Side-chain replacements in a minibinder against a Pezoporus phospholipase A2

The starting design is an 80-residue helical minibinder that sits against basic phospholipase A2 Cdr-13-like from Pezoporus, mainly through its third and fourth helices. All structures and effects on binding described here are computed predictions, not laboratory measurements.

Target sequence: MSARTPPIPASPALPPAHGSLWDLHKMITKATGKNALLHYSFYGCYCGFGGKGQPKDATDRCCQLHDTCYESLLSHQCNAKAQSYLYDWAGSSPSCRKGSWCSQLSCECDRSLALCLKRSTGSYRRSHRFYPRHRCW

Starting design: NIIAVLERILEILKQSDNSEKIQKQIDKLEELLKEIKDEEEDDDDDGGGDKDDEFFDRLEELVNSFSDEILRFILEKLDQ

The two are predicted to dock like this:
């Protein structure tokens, strides 16, 4: 009754993750002046890998929006985590170059995060830096 | 939880083809892990809330010492 036919090979659950995470790391690090791995990869409920619950603060809300940005692209066949893109620095702000629809929008997701994190440094809390995710609901 | 995070990073560093070249950094991370684990078990309040600043400064110095190649490797492995 609950068990059905044997599972058909599912579509790949996730495309390979390449390139884009390194570009995001560099973009955040330069925009904020803080090493992104240490300061933003485990922060709060949304910054870094995965996310659920109520965002803890403005920094965490930046990351929540970014997760939503990636999810939106993924629903339109664009895996932003695996998408290469090109960008330049216009002063202290990243500027995405032209490319495919997916590459431009992936870059814009990342650009928006970097700028959001930069404007939110005033409320950054060290106590959220390695937040235990089981407390996120 | 910081202990789980640092243990994962340590595991990743030991998988690197360059693990012998970064052995000093691996040793430092193991030392930092031992310190934070020992404080958790000792139940002393000698380093209450403010001890974390010194620990984080030492951790940040260690993380800033990683080459771009090593950082890229860590990020790739953390993604899964």
């Amino acid at each position: 009754m609950s068990a059905r036919t044997p599972p058909i090979p599912a579509s790949p659950a996730l495309p390979p993750a390449h390139g884009s995470l390194w570009d995001l790391h560099k973009m955040i690090t330069k925009a904020t002046g803080k090493n992104a791995l240490l300061h933003y990869s485990f922060y709060g409920c949304y910054c870094g890998f995965g996310g659920k619950g109520q965002p803890k603060d403005a920094t965490d809300r930046c990351c929540q929006l970014h997760d939503t940005c990636y999810e939106s692209l993924l629903s339109h066949q664009c895996n932003a985590k695996a998408q290469s893109y090109l960008y330049d620095w216009a002063g202290s702000s990243p500027s995405c170059r032209k490319g495919s629809w997916c590459s431009q929008l992936s870059c814009e997701c990342d650009r928006s995060l970097a700028l959001c994190l930069k404007r939110s440094t005033g409320s950054y809390r060290r106590s959220h830096r390695f937040y235990p995710r089981h407390r996120c609901w | 939880n910081i202990i789980a995070v640092l243990e994962r990073i340590l595991e990743i560093l030991k998988q690197s083809d360059n693990s012998e070249k970064i052995q000093k950094q691996i040793d430092k991370l193991e030392e930092l892990l031992k310190e934070i684990k020992d404080e958790e078990e000792d139940d002393d309040d000698d380093g209450g809330g403010d001890k974390d600043d010194e620990f984080f400064d030492r951790l940040e110095e260690l993380v800033n010492s990683f080459s771009d190649e090593i950082l890229r490797f860590i990020l790739e492995k953390l993604d899964q």

On binder helix 1, Ile2 and Val5 rest against target Phe130, and Val5 also meets target Phe42. On helix 3, Phe56 lies against target Arg129 and Phe130, while Leu59, Glu60 and Val63 gather around target Leu38. The same helix forms a salt bridge from Asp53 to target Arg126 and hydrogen bonds from Glu60 to target His39 and from Asn64 to target Asn35. On helix 4, Asp68, Leu71, Arg72 and Leu75 surround target Trp22, Leu78 meets target Phe42 and Phe49, and Asp79 pairs with target Lys81. Each variant is built on and compared with the current lead, initially this design.

1. F56R/L78M/D79E is likely a major setback. Arg56 loses the aromatic contact with target Phe130 and only grazes target Arg129, which carries the same charge. Glu79 stays against target Leu21 but gives up the salt bridge to Lys81, while Met78 keeps both phenylalanine partners and adds target Leu37. The losses at binder positions 56 and 79 are plausible causes, but cannot be separated.

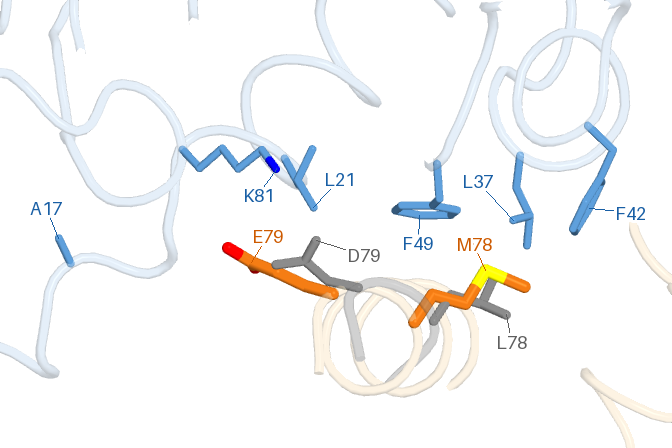
D79E and L78M near target Leu21, Phe42, Phe49 and Lys81, with old side chains gray, new ones orange and target residues blue. These views use one predicted model apiece and draw its polar contacts as dashes; the text counts only contacts that most of the models share.

2. If the binder is edited by D53E/R72K, it is predicted to bind the target more strongly. Glu53, one methylene longer than aspartate, forms salt bridges with both target Arg126 and Arg129, and Lys72 lies against target Trp22 as the arginine did. Binder Glu60 also gains contact with target Asn35, including a hydrogen bond to its backbone, and binder Glu76 meets target His18. The longer reach of Glu53 is a reasonable explanation, although neither replacement is tested alone. This variant becomes the current lead.

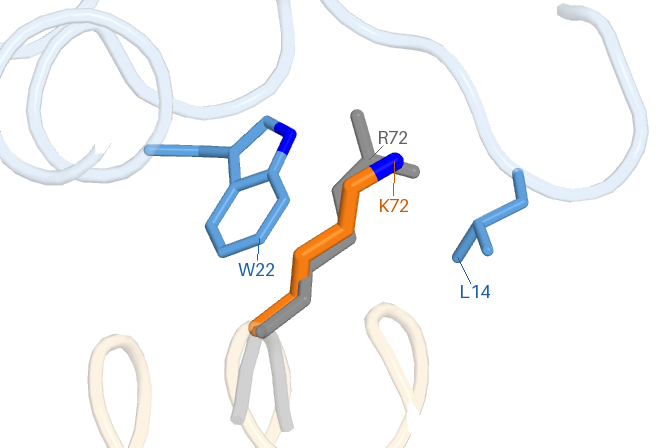
R72K beside target Leu14 and Trp22.

3. With E69D/L71P/L78F, the predicted affinity for the target falls. Pro71 still touches target Trp22, but proline lacks a backbone amide hydrogen and may distort helix 4. Phe78 keeps target Phe42 and exchanges Phe49 for Leu37, while binder position 69 has no lasting contact in either form. New contacts from binder Ile74 and Leu75 to target Leu37 evidently do not compensate.

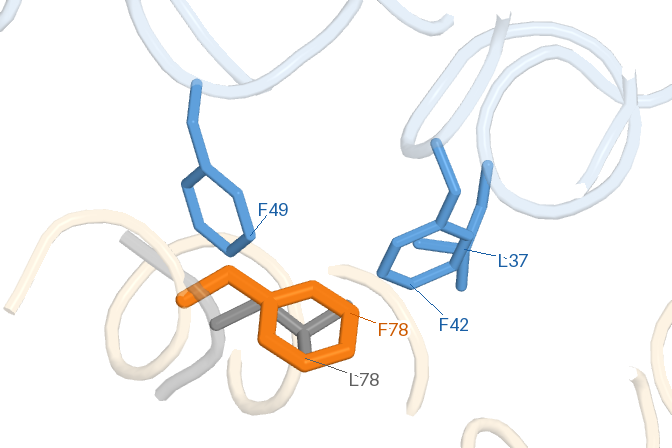
L78F among target Leu37, Phe42 and Phe49.

4. Under I2L/E53D/L59K, the interface is expected to become much weaker. The variant cannot be placed reliably on the target, so only the former contacts offer clues. Lys59 puts a charge where leucine met the nonpolar target Leu38, Asp53 restores the shorter acid beside the target arginines, and Leu2 reshapes a partner of target Phe130. Since the starting design accommodates Asp53, that reversal alone seems an insufficient explanation.

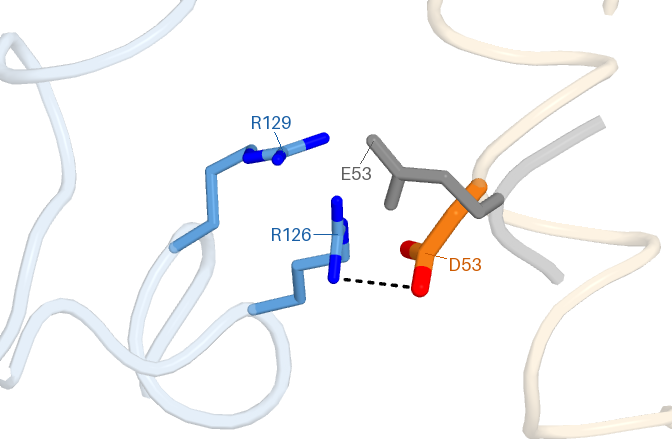
E53D with target Arg126 and Arg129.

5. The modelled grip of the N1Y/G49S/F56T variant loosens sharply. Thr56 retains target Arg129 and Phe130 but not Leu38 and His39, which Phe56 also reaches in the current lead. Tyr1 trades a backbone hydrogen bond with target Phe130 for contacts with target Ser41, Phe42, Phe49 and Arg133, and Ser49 loses glycine's faint touch on target Arg126. The binder shifts, gaining other contacts but breaking the links from Glu53 to target Arg129 and from Glu60 to the target Asn35 backbone. The new contacts appear to be worth less than those they displace.

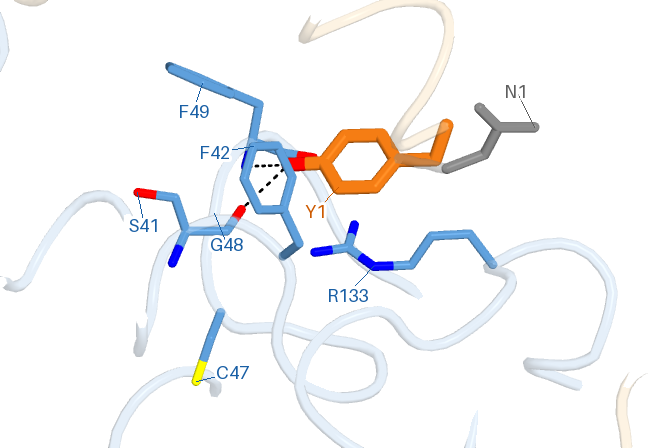
N1Y near target Ser41, Phe42, Phe49 and Arg133, with the old binder laid onto the new pose.

6. E53A/N64K/D68R is likely a severe setback. No dependable pose emerges. Ala53 cannot form the salt bridges to target Arg126 and Arg129, Lys64 replaces a hydrogen-bond partner of target Asn35, and Arg68 reverses a charge beside target Trp22. All three make the binder more positive, which probably suits this basic target poorly.

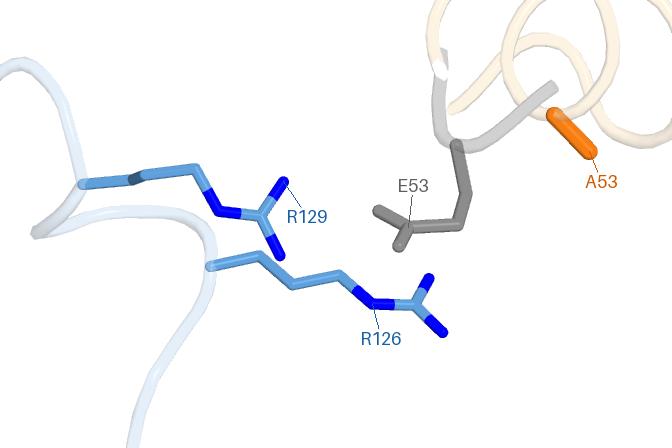
E53A beside target Arg126 and Arg129, with the variant laid onto the earlier design's pose.

7. If the current lead is edited by L59S/L75K, it is expected to bind less strongly. The small, polar Ser59 hardly reaches target Leu38, and Lys75 leaves target Trp22 and His25 for Leu37. Binder Glu60, Glu76 and Leu78 also lose their packing with target Leu38, His18 and Phe49, respectively. Reduced nonpolar contact along both helices is the probable cost.

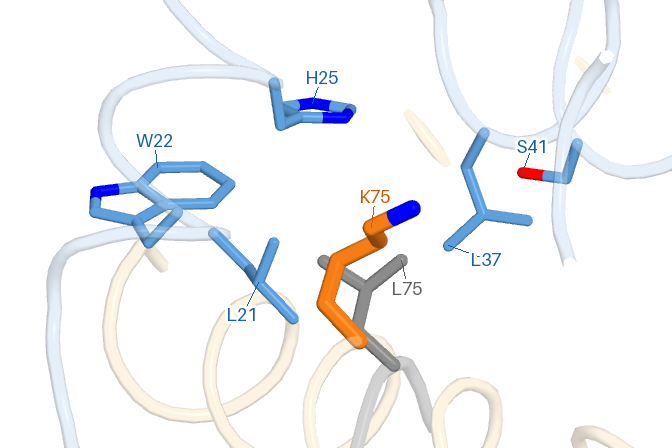
L75K among target Trp22, His25 and Leu37.

8. With F56R/E69S/L78V, the computed affinity falls steeply. The variant's position on the target is uncertain. Arg56 replaces a ring that lay against target Leu38, His39, Arg129 and Phe130, Val78 shortens the partner of target Phe42 and Phe49, and Ser69 alters a position that had no stable contact. Both variants containing F56R fare very badly, which casts suspicion on it without isolating it.

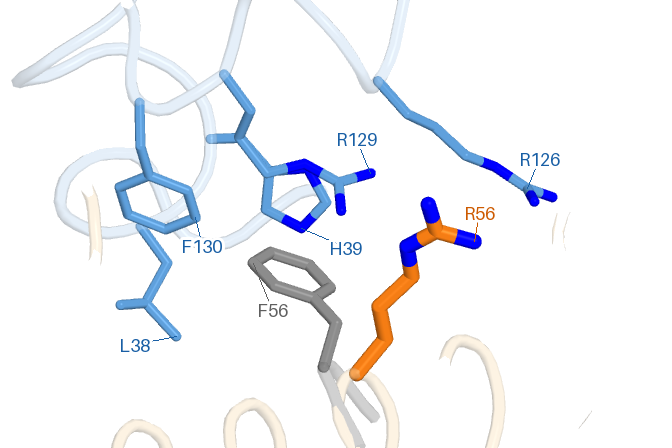
F56R near target Leu38, His39, Arg129 and Phe130, superimposed on the earlier design's pose.

9. Under N1D/I2M, the modelled interface becomes neither stronger nor weaker. Asp1 keeps the hydrogen bond with target Phe130, which joins the two backbones and needs no particular side chain. Met2 lies against the same target residue much as isoleucine did. The current lead is retained.

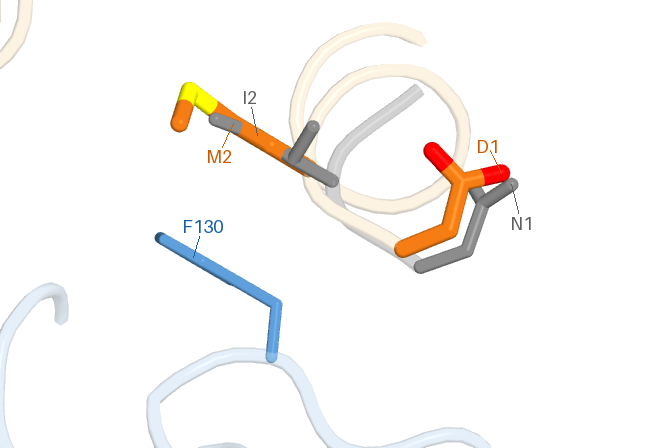
N1D and I2M beside target Phe130.

10. The predicted grip of the E60M/L78F variant loosens greatly. No reliable bound arrangement is found. Methionine cannot reproduce the hydrogen bonds from binder Glu60 to target His39 and the Asn35 backbone, and Phe78 adds bulk where leucine met target Phe42 and Phe49. Variant 3 keeps a pose despite L78F, so the loss of Glu60 may be the larger factor.

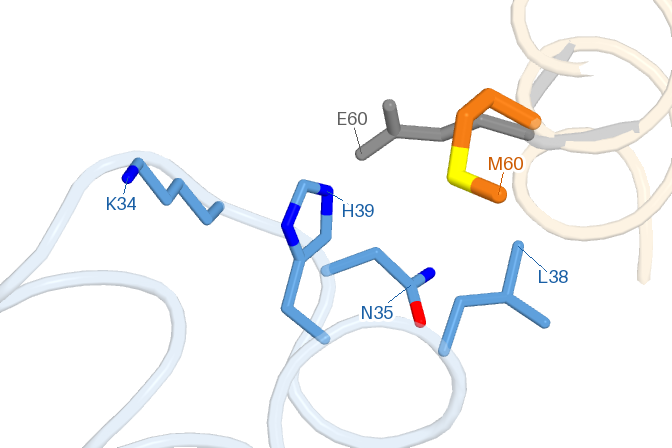
E60M near target Asn35, Leu38 and His39, superimposed on the earlier design's pose.

11. L71I/L78G is likely a setback. Ile71 keeps target Trp22 and adds His25, and binder Ile74 gains target Leu37. Gly78, however, has no side chain to offer, losing target Phe42 and only brushing Phe49. That missing packing, perhaps with glycine's low helix propensity, is the more probable cause.

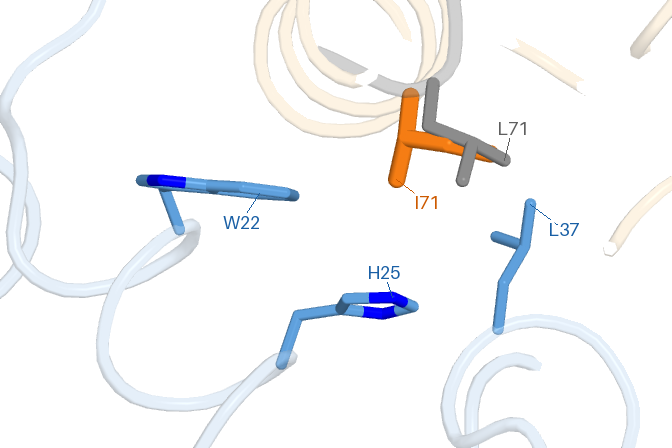
L71I with target Trp22, His25 and Leu37.

12. If the current lead is edited by I2M/L59F/L71M, it is predicted to bind more strongly. Met2 remains on target Phe130, Phe59 presents a larger nonpolar face to target Leu38, and the flexible Met71 reaches target Leu37 while keeping Trp22. Because I2M belongs to a neutral pair in variant 9, the gain plausibly comes from position 59, position 71 or both. This variant becomes the current lead.

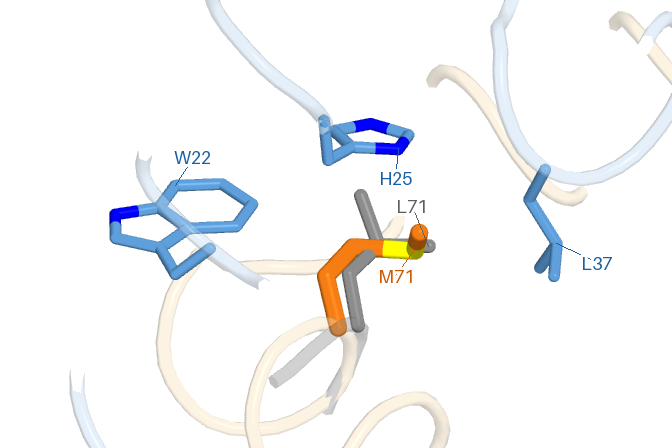
L71M with target Trp22, His25 and Leu37.

13. With D43G/D79A, the predicted affinity stays about where it was. Binder position 43 lies in a loop with no lasting target contact. Ala79 keeps target Phe49 but loses Leu21 and Lys81, including the salt bridge. The contacts do not explain why this costs so little, and the current lead stands.

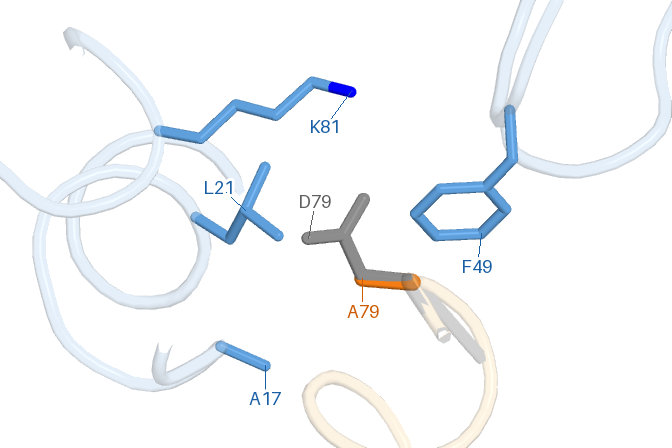
D79A near target Leu21, Phe49 and Lys81.

14. Under D42A/E76A, the interface is expected to become neither stronger nor weaker. Binder loop position 42 has no regular partner before or after, and position 76 exchanges target Ala17 for His18. Both appear peripheral, and neither replacement is carried forward.

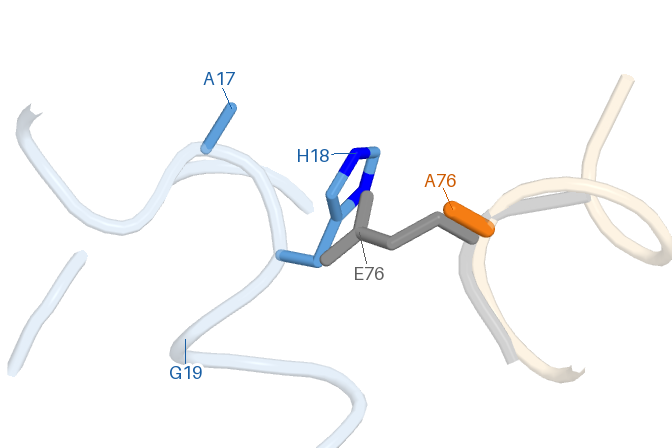
E76A beside target Ala17, His18 and Gly19.

15. The computed grip of the N1D/G49E/E76A variant neither tightens nor loosens. Asp1 preserves the backbone bond to target Phe130, Glu49 gains a salt bridge to target Arg126, and Ala76 loses target Ala17. The new bridge may add little because binder Glu53 already engages that arginine. The current lead is unchanged.

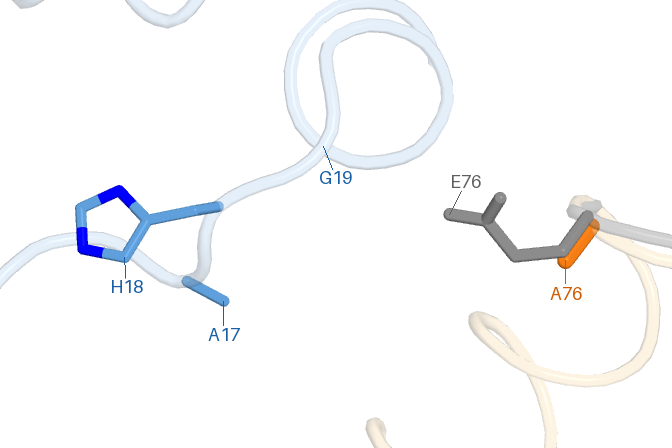
E76A and target residues Ala17, His18 and Gly19.

16. N1D/D42A/D50E is likely a wash. Asp1 again keeps the backbone bond to target Phe130, and binder positions 42 and 50 make no persistent contact in either form. The interface is apparently undisturbed, and the replacements are not adopted.

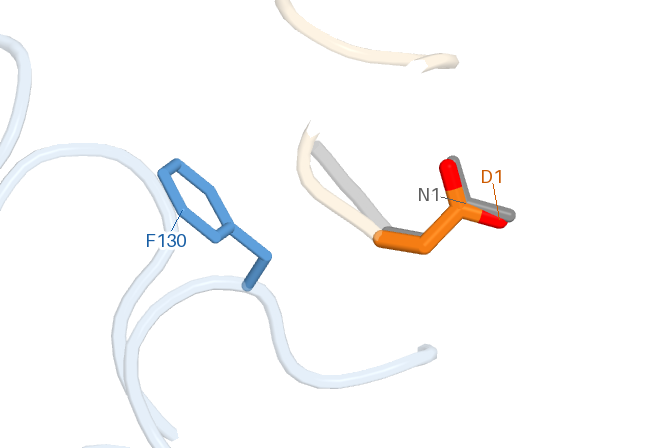
N1D beside target Phe130.

The best design overall is variant 12, which carries I2M/D53E/L59F/L71M/R72K relative to the start. It is predicted to bind more strongly than the starting design, and its interface is modelled with confidence.

Final design: NMIAVLERILEILKQSDNSEKIQKQIDKLEELLKEIKDEEEDDDDDGGGDKDEEFFDRFEELVNSFSDEIMKFILEKLDQ

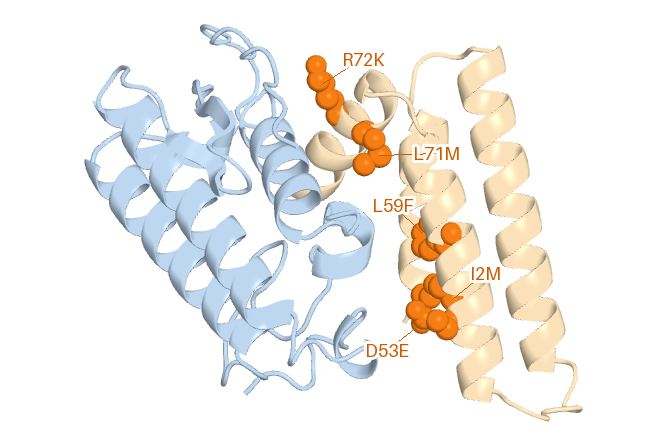
The final complex, with the target pale blue, the binder pale orange and side chains that differ from the start shown as orange spheres.

The predictions favor a binder that covers this target's nonpolar side chains and meets its arginines with acid, although every assignment is inferred from combined replacements. On helix 3, they favor phenylalanine at 56 against target Leu38, His39, Arg129 and Phe130, and a large nonpolar residue at 59 against target Leu38. Glutamate suits position 53, where it spans target Arg126 and Arg129, and position 60, where it hydrogen-bonds to target Asn35 and His39. On helix 4, they favor methionine at 71 and leucine at 75 around target Trp22, with leucine at 78 against target Phe42 and Phe49. Binder positions 1, 42, 43, 50, 76 and 79 appear more tolerant, and position 2 accepts isoleucine or methionine. The predictions disfavor new positive charge on the binding face, small or polar residues in place of the nonpolar anchors, removal of the acids at 53 and 60, and proline or glycine at the helix 4 contacts.